The target is Topoisomerase I damage affected protein 2 from Candida glabrata.

Target sequence: MVIEKIDDKSSNSPLTAPRLIDLIESQFSESQVSADTLIQHILESLNKHSSQYKYIVSVTSIDIPTESSSSCEIDNKFGASWNAKKDGFLTHVLEDKHAGKNHVVSVAWLSK

Starting antibody Fv, with heavy (H:) and light (L:) chains each numbered sequentially: VH: QITLKESGPTLVKPTQTLTLTCTFSGFSEEEKGLGTSWIRQPPGKALEWLASIYVLDIKRNNPSLKSRLTVTKDTSKNQVVLTMTNMDPVDTATYYCARPGLDEHRPRPLGVWGQGTLVTVSS VL: DIQMTQSPSSLSTSVGDRVTITCRASQGVSSYLAWYQQKPGKAPKLLIYAASSLKSGVASRFSGSGSGTDFTFTISSLQPEDVATYFCQQGFRNPLTFGQGTKLEIK

Structure prediction before any mutation:
């Protein structure tokens, strides 16, 4: 799996990559059931943090075959009419091997 | 060298409020925004999670103690503070602060712990 | 709340023996399962995270397996310095919960 944009951007970035990952993980542990709930909670937190951006949050759940014990590489591409200095995105994978799934969470921020 | 250290009183009386401070050192600016958890262990008993404070001031308290706990963070001082009201002798325990490492995809395992501080509650 | 039940509660065995400790979650916790070692008077030390991943710097005789509700911790060849209490912890859902511990001793 390849993460497209993880770099901590300048003061225009809403959160550093580690902090955004911490947000995703902390909301996952409280969002018991659905991708919709996870998306809503992440968006609520980001909008409360900074109204300077529009946000897009995507959750893709991928079934992982149980016999595959090696790493699974996911290449996630996300495009927009970027402002290269202000916009960006980050992809983080939540592993749910118990359910035989990975959840690919992408968060994009677009400067207003 | 990443370290955490708990500080606060070692003896409190029943009904008093306990305030404990977790101080970090050796953390990068990126690491300072990550979650910190408070855990306690009564003598000879299992560990019990009390509270955590995560990025964007997201706070989570153990429901069994919810109204008694307040957790706050002061990143300018590299500190996380736990306040626990109405202490009782059953709250006698070693109190730890802990956090996960940066390398985990799931930052819920507690890879870095303070040394702990024993708090005794007696009259 | 997700309850974590360990077995056995205590274990006495010989240096060189294989040690197996089990942990059962009352609900599925995926692979959000960690194993800790705790010696008297010391903070817990993380050995294994994500059910089977060995923390950097931890001896290779320690291992973990399982997913969902049933987890196993193994010491392949017991050493004198492994005398401690071992416990599991789930990180899947709040409240974070810990097993009651397994006290490991040398005969």

Every structure and binding effect here is computed rather than measured.

What happens with histidine in place of H:Tyr54, threonine in place of L:Ser30 and arginine in place of L:Asn94? The CDR-H2 tyrosine rests on target Asp22 and Ser26, while the CDR-L1 serine and CDR-L3 asparagine hydrogen-bond to target Asp96 and Glu30, respectively.

Result: Predicted binding is weaker, so the starting design remains the current lead. The mutant cannot be placed reliably, and no single swap can be blamed.

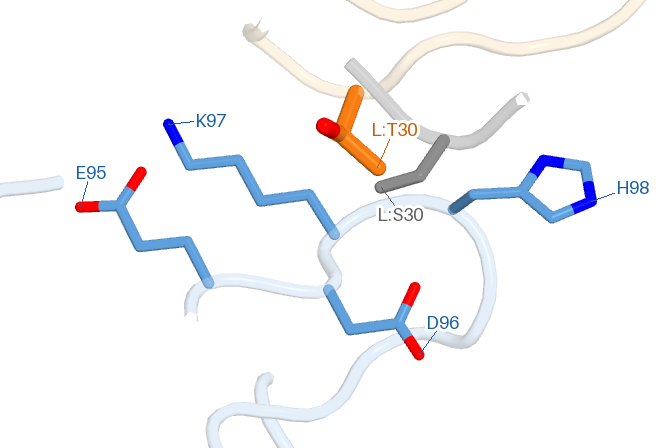
Threonine in place of L:Ser30 is shown with target Glu95 to His98, the old side chain gray, the new one orange and the target residues blue. Each close-up shows one of several predicted models, with close polar atoms joined by dashes; the discussion ignores those that don't recur across predictions.

How does asparagine fare in place of L:Phe92, a CDR-L3 residue that only grazes target Phe28 and Ser29?

Result: The calculation disfavors this swap, and it is dropped. No dependable binding geometry emerges, but a small polar amide may be a poor substitute for a ring beside target Phe28.

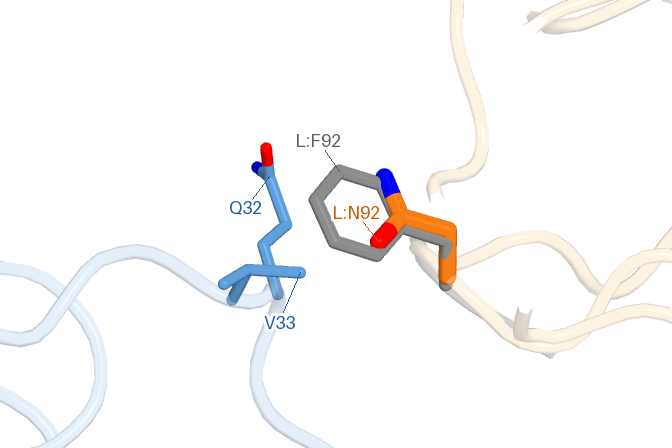
Asparagine in place of L:Phe92 appears with target Gln32 and Val33, the old binder overlaid on the new pose.

What about lysine in place of H:His105, tyrosine in place of H:Pro107 and leucine in place of L:Phe92? In CDR-H3, the histidine brushes target Glu25 and the proline has no lasting contact. The phenylalanine skims target Phe28 and Ser29.

Result: This mutant is predicted to bind more weakly and is set aside. Its placement is too uncertain to reveal why.

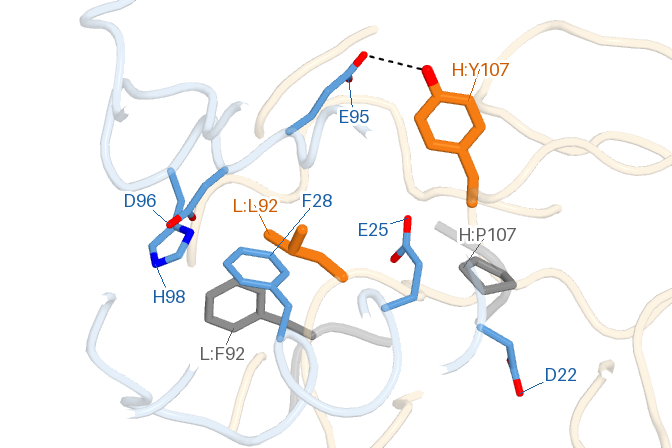
Leucine in place of L:Phe92 and tyrosine in place of H:Pro107 appear with target Glu25, Phe28, Glu95 and Asp96.

What follows from aspartate in place of H:Glu30, phenylalanine in place of H:His105 and serine in place of L:Asn94? The CDR-H1 glutamate lies against target Pro18, the histidine grazes target Glu25, and the asparagine hydrogen-bonds to target Glu30.

Result: Predicted binding is about the same, and the current lead stays. H:Asp30 meets target Thr16 and H:Phe105 covers target Pro18 and Ile21, while L:Ser94 has no steady partner. New nonpolar packing may offset the lost hydrogen bond.

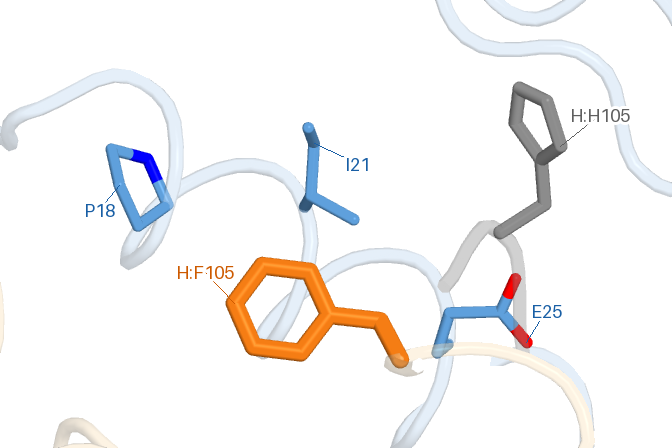
Phenylalanine in place of H:His105 appears with target Pro18, Ile21 and Glu25, the old binder overlaid on the new pose.

What does lysine do in place of H:Pro107, which makes no consistent contact with the target?

Result: Predicted binding is stronger, and this mutant becomes the current lead. H:Lys107 forms a salt bridge with target Glu95, and H:His105 settles against target Pro18, although H:Arg106 loses some packing. A positive charge plausibly suits this acidic patch, and removing proline may also free the loop's backbone.

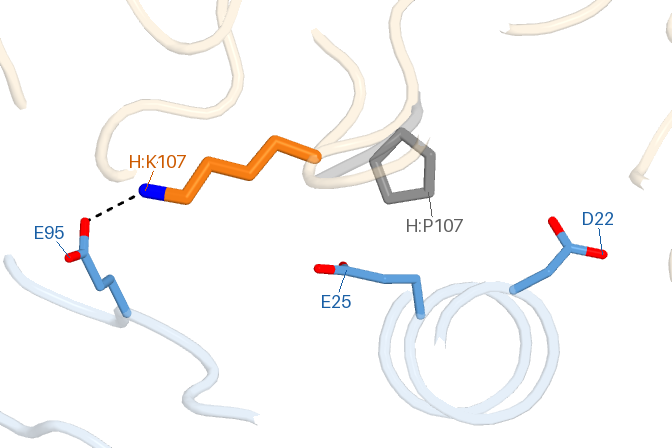
Lysine in place of H:Pro107 appears with target Asp22, Glu25 and Glu95.

How does CDR-H3 respond to isoleucine in place of H:Leu102, phenylalanine in place of H:His105 and proline in place of H:Lys107? The leucine touches target Pro18, the histidine touches target Pro18 and Ile21, and the lysine pairs with target Glu95.

Result: The combination is computed to be unfavorable and is not kept. The binder shifts, with H:Ile102 out of steady contact, H:Phe105 against target Lys5 and Ile21, and H:Pro107 against target Glu25. Losing the salt bridge and the leucine's packing may both contribute.

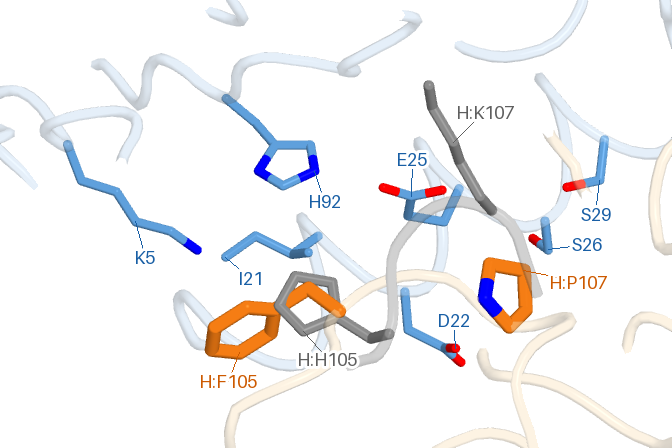
Phenylalanine in place of H:His105 and proline in place of H:Lys107 appear with target Lys5, Ile21 and Glu25, the old binder overlaid on the new pose.

What comes of lysine in place of L:Arg93, a CDR-L3 residue that hydrogen-bonds to the backbone of target Phe28?

Result: Predicted binding hardly changes, so arginine stays. L:Lys93 gives up that bond and leans on target Ser31, while H:Arg106 reaches target His92. The swap preserves charge, and the traded contacts may roughly balance.

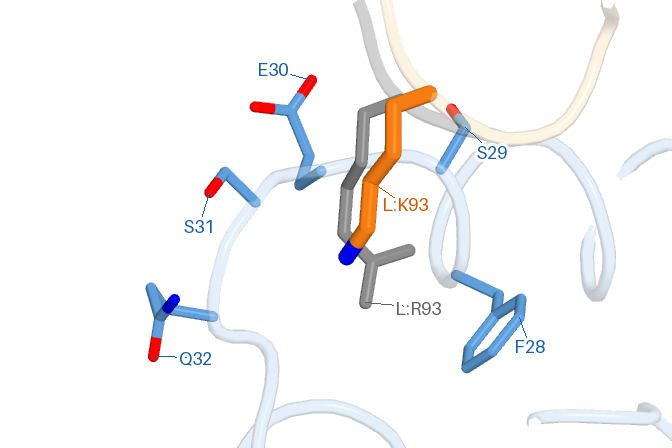
Lysine in place of L:Arg93 appears with target Phe28 to Gln32.

What about alanine in place of H:Pro109, a CDR-H3 residue with no persistent target contact?

Result: The mutant is predicted to bind more tightly and becomes the current lead. Alanine makes no steady contact either. Elsewhere, contacts come and go, with H:Arg106 gaining target Ile21 and H:Arg108 leaving target Glu25. These trades do not clearly explain the gain, which may come from releasing proline's constraint on the loop.

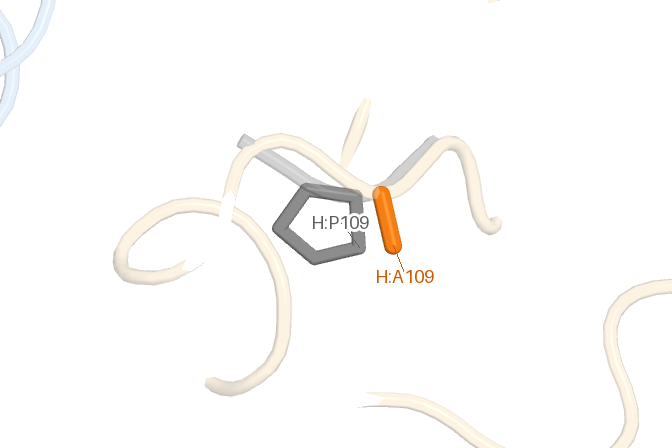
Alanine in place of H:Pro109 is shown with no target residue near enough to draw.

How does phenylalanine alone fare in place of H:His105, which now lies against target Pro18 and Ile21?

Result: The swap is computed to be roughly neutral and is not adopted. H:Phe105 keeps those partners and adds target Asp22, but H:Val55 loses its backbone hydrogen bond to that aspartate. Either ring seems able to cover this helical surface.

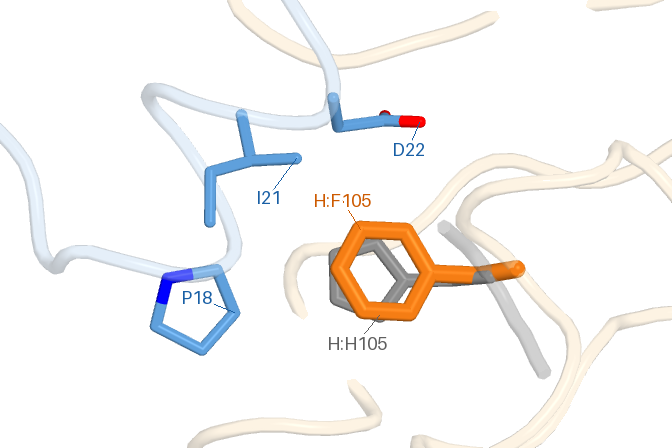
Phenylalanine in place of H:His105 appears with target Pro18, Ile21 and Asp22.

With H:Ala109 present, what follows from isoleucine in place of H:Leu102, phenylalanine in place of H:His105 and proline in place of H:Lys107? Leucine and histidine still share target Pro18, histidine also meets target Ile21, and lysine pairs with target Glu95.

Result: Predicted binding is far weaker, and the current lead stands. No trustworthy arrangement emerges. Since phenylalanine alone is tolerated, suspicion falls on the isoleucine, the proline or the swaps acting together.

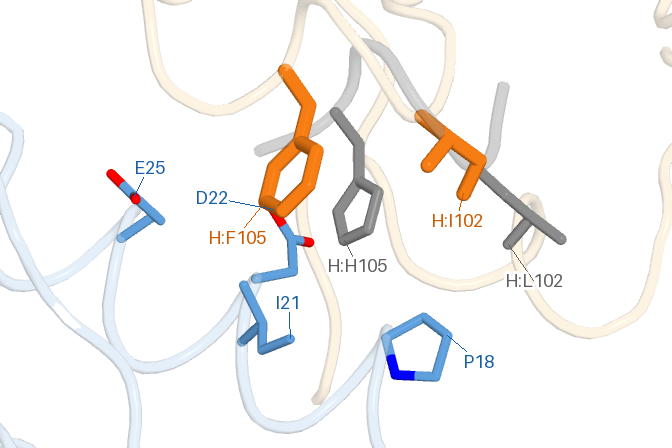
Phenylalanine in place of H:His105 and isoleucine in place of H:Leu102 appear with target Pro18, Ile21, Asp22 and Glu25.

What happens with tyrosine in place of H:Lys107, tyrosine in place of L:Phe92 and serine in place of L:Asn94? The lysine pairs with target Glu95, and the phenylalanine rests on target Phe28 and Asp96. The asparagine hydrogen-bonds to target Glu30 and, backbone to backbone, to target Ser29.

Result: This mutant is slightly favored by the calculation and becomes the current lead. L:Tyr92 hydrogen-bonds to target Asp96 and touches target His98, while L:Ser94 keeps only the backbone bond. H:Tyr107 merely brushes target Glu95, but H:Arg106 gains a salt bridge to target Glu25. That pairing and the hydroxyl of L:Tyr92 may outweigh the losses, though no swap can take individual credit.

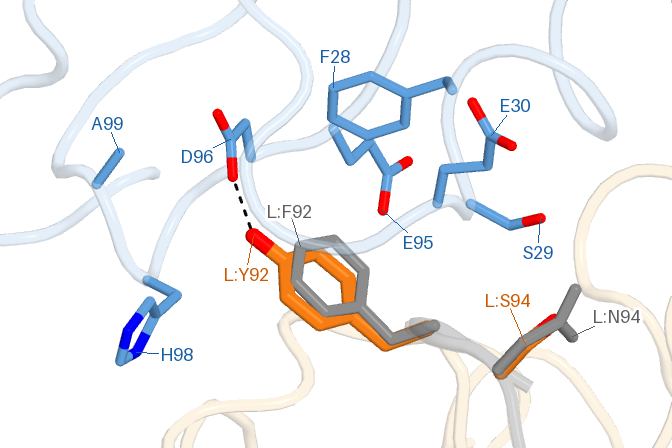
Tyrosine in place of L:Phe92 and serine in place of L:Asn94 appear with target Ser29, Glu30, Asp96 and His98.

In this setting, what does phenylalanine do in place of H:His105, which contacts target Pro18, Ile21 and Asp22?

Result: Predicted binding is essentially unchanged, and histidine stays. Phenylalanine touches the same residues, suggesting that ring packing matters more here than polarity.

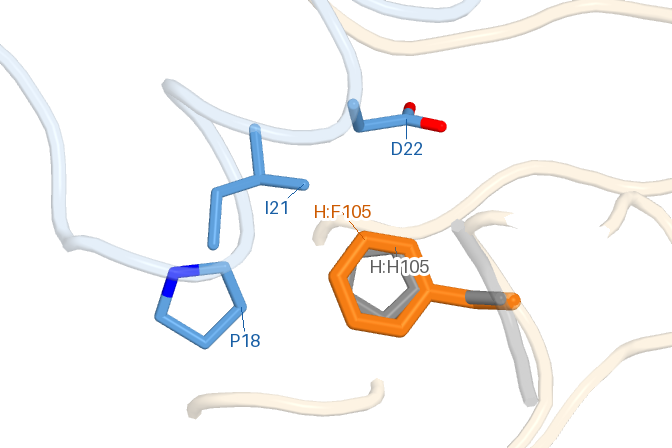
Target Pro18, Ile21 and Asp22 are drawn with phenylalanine in place of H:His105.

What about glutamate in place of H:Arg108 and asparagine in place of both L:Gly28 and L:Ser31? The CDR-H3 arginine hydrogen-bonds to target Ser29. In CDR-L1, the glycine's backbone bonds to target His98 and the serine grazes target Glu95.

Result: The calculation strongly disfavors this mutant, and it is discarded. The binder sits differently, with H:Glu108 hydrogen-bonded to target Thr16 and paired with target Arg19, and neither asparagine in steady contact. Reversing a charge near an acidic surface may upset the earlier fit, as may losing a flexible glycine.

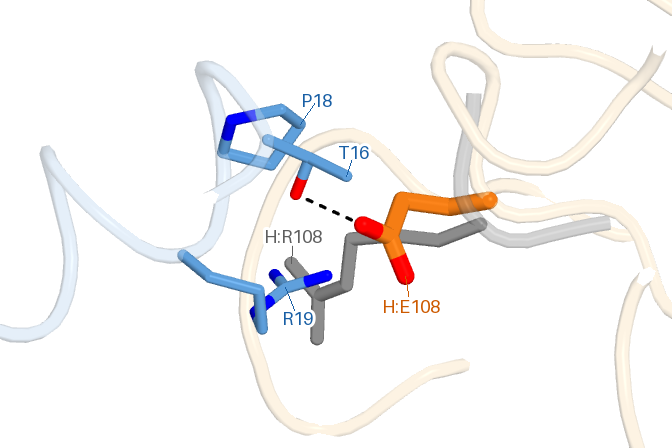
Glutamate in place of H:Arg108 appears with target Thr16, Pro18 and Arg19, the old binder overlaid on the new pose.

What comes of glutamate in place of H:Leu102, aspartate in place of L:Ser31 and tyrosine in place of L:Leu96? H:Leu102 rests on target Pro18, the serine skims target Glu95, and L:Leu96 in CDR-L3 has no regular target partner.

Result: The mutant is predicted to bind much more weakly and is dropped. Without a reliable geometry, reasons are tentative: glutamate may suit nonpolar target Pro18 poorly, and aspartate may repel target Glu95.

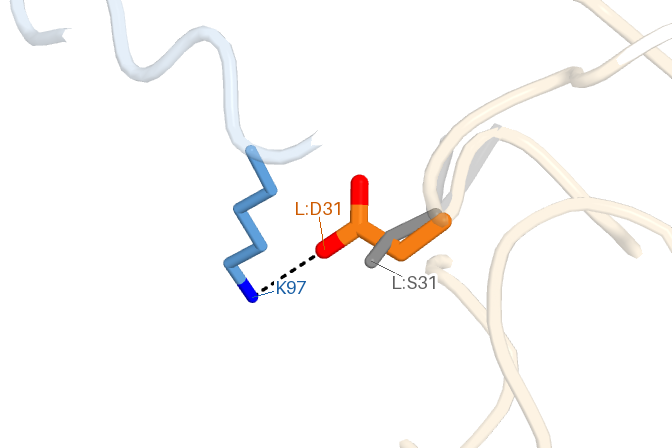
Aspartate in place of L:Ser31 appears with target Lys97, the old binder overlaid on the new pose.

What follows from phenylalanine in place of H:His105, proline in place of H:Tyr107 and phenylalanine in place of L:Tyr92? The histidine covers target Pro18, Ile21 and Asp22, H:Tyr107 brushes target Glu95, and L:Tyr92 bonds to target Asp96 while touching target His98.

Result: Predicted binding is weaker, so the current lead holds. H:Phe105 keeps the same partners, H:Pro107 has no steady one, and L:Phe92 meets target Phe28 and Asp96 without the hydrogen bond. H:Arg106 also loses its salt bridge. The missing hydroxyl and a stiffer loop are plausible causes.

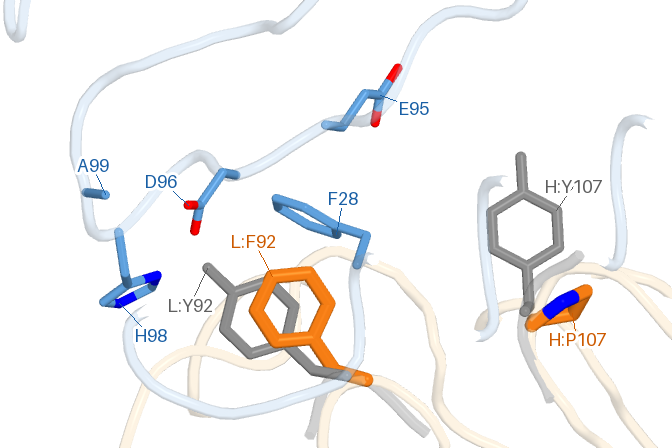
Phenylalanine in place of L:Tyr92 and proline in place of H:Tyr107 appear with target Phe28, Glu95, Asp96 and His98.

The best design overall carries H:Tyr107, H:Ala109, L:Tyr92 and L:Ser94. Its predicted binding is far stronger than that of the start, with moderate confidence in the modelled interface.

Final sequence: VH: QITLKESGPTLVKPTQTLTLTCTFSGFSEEEKGLGTSWIRQPPGKALEWLASIYVLDIKRNNPSLKSRLTVTKDTSKNQVVLTMTNMDPVDTATYYCARPGLDEHRYRALGVWGQGTLVTVSS VL: DIQMTQSPSSLSTSVGDRVTITCRASQGVSSYLAWYQQKPGKAPKLLIYAASSLKSGVASRFSGSGSGTDFTFTISSLQPEDVATYFCQQGYRSPLTFGQGTKLEIK

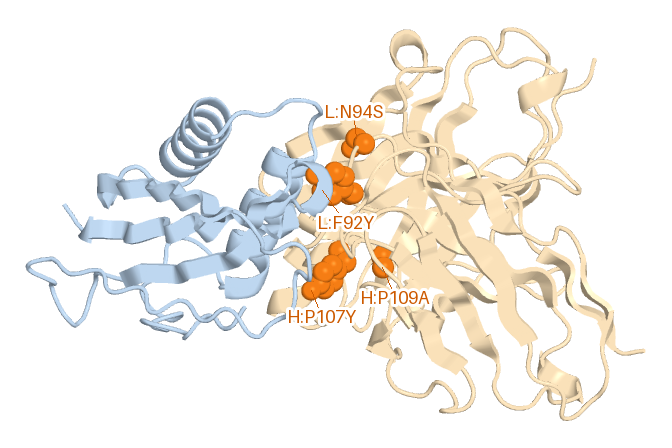
The whole final complex shows the target in pale blue, the binder in pale orange and the side chains that differ from the start as orange spheres.

The predictions favor a binder that covers the target's helix from Pro18 to Gln27 with nonpolar or aromatic side chains. H:Leu34, H:Tyr54, H:Val55, H:Leu56, H:Ile58 and H:Leu102 supply these, though none is tested alone. At H:105, histidine and phenylalanine serve about equally.

Around the target's acidic residues, the predictions favor positive charges and hydrogen-bond donors. H:Arg60 meets target Glu30, H:Arg106 and L:Tyr32 meet target Glu25, L:Ser30 meets target Glu95, and L:Tyr92 and L:Arg93 meet target Asp96. They also favor a ring at L:92, alanine over proline at H:109, and lysine or, with suitable accompanying swaps, tyrosine at H:107.

The calculations argue against proline at those CDR-H3 positions and asparagine at L:92. Acidic side chains at H:102, H:108 and L:31 also look best avoided, although that evidence comes only from combined swaps.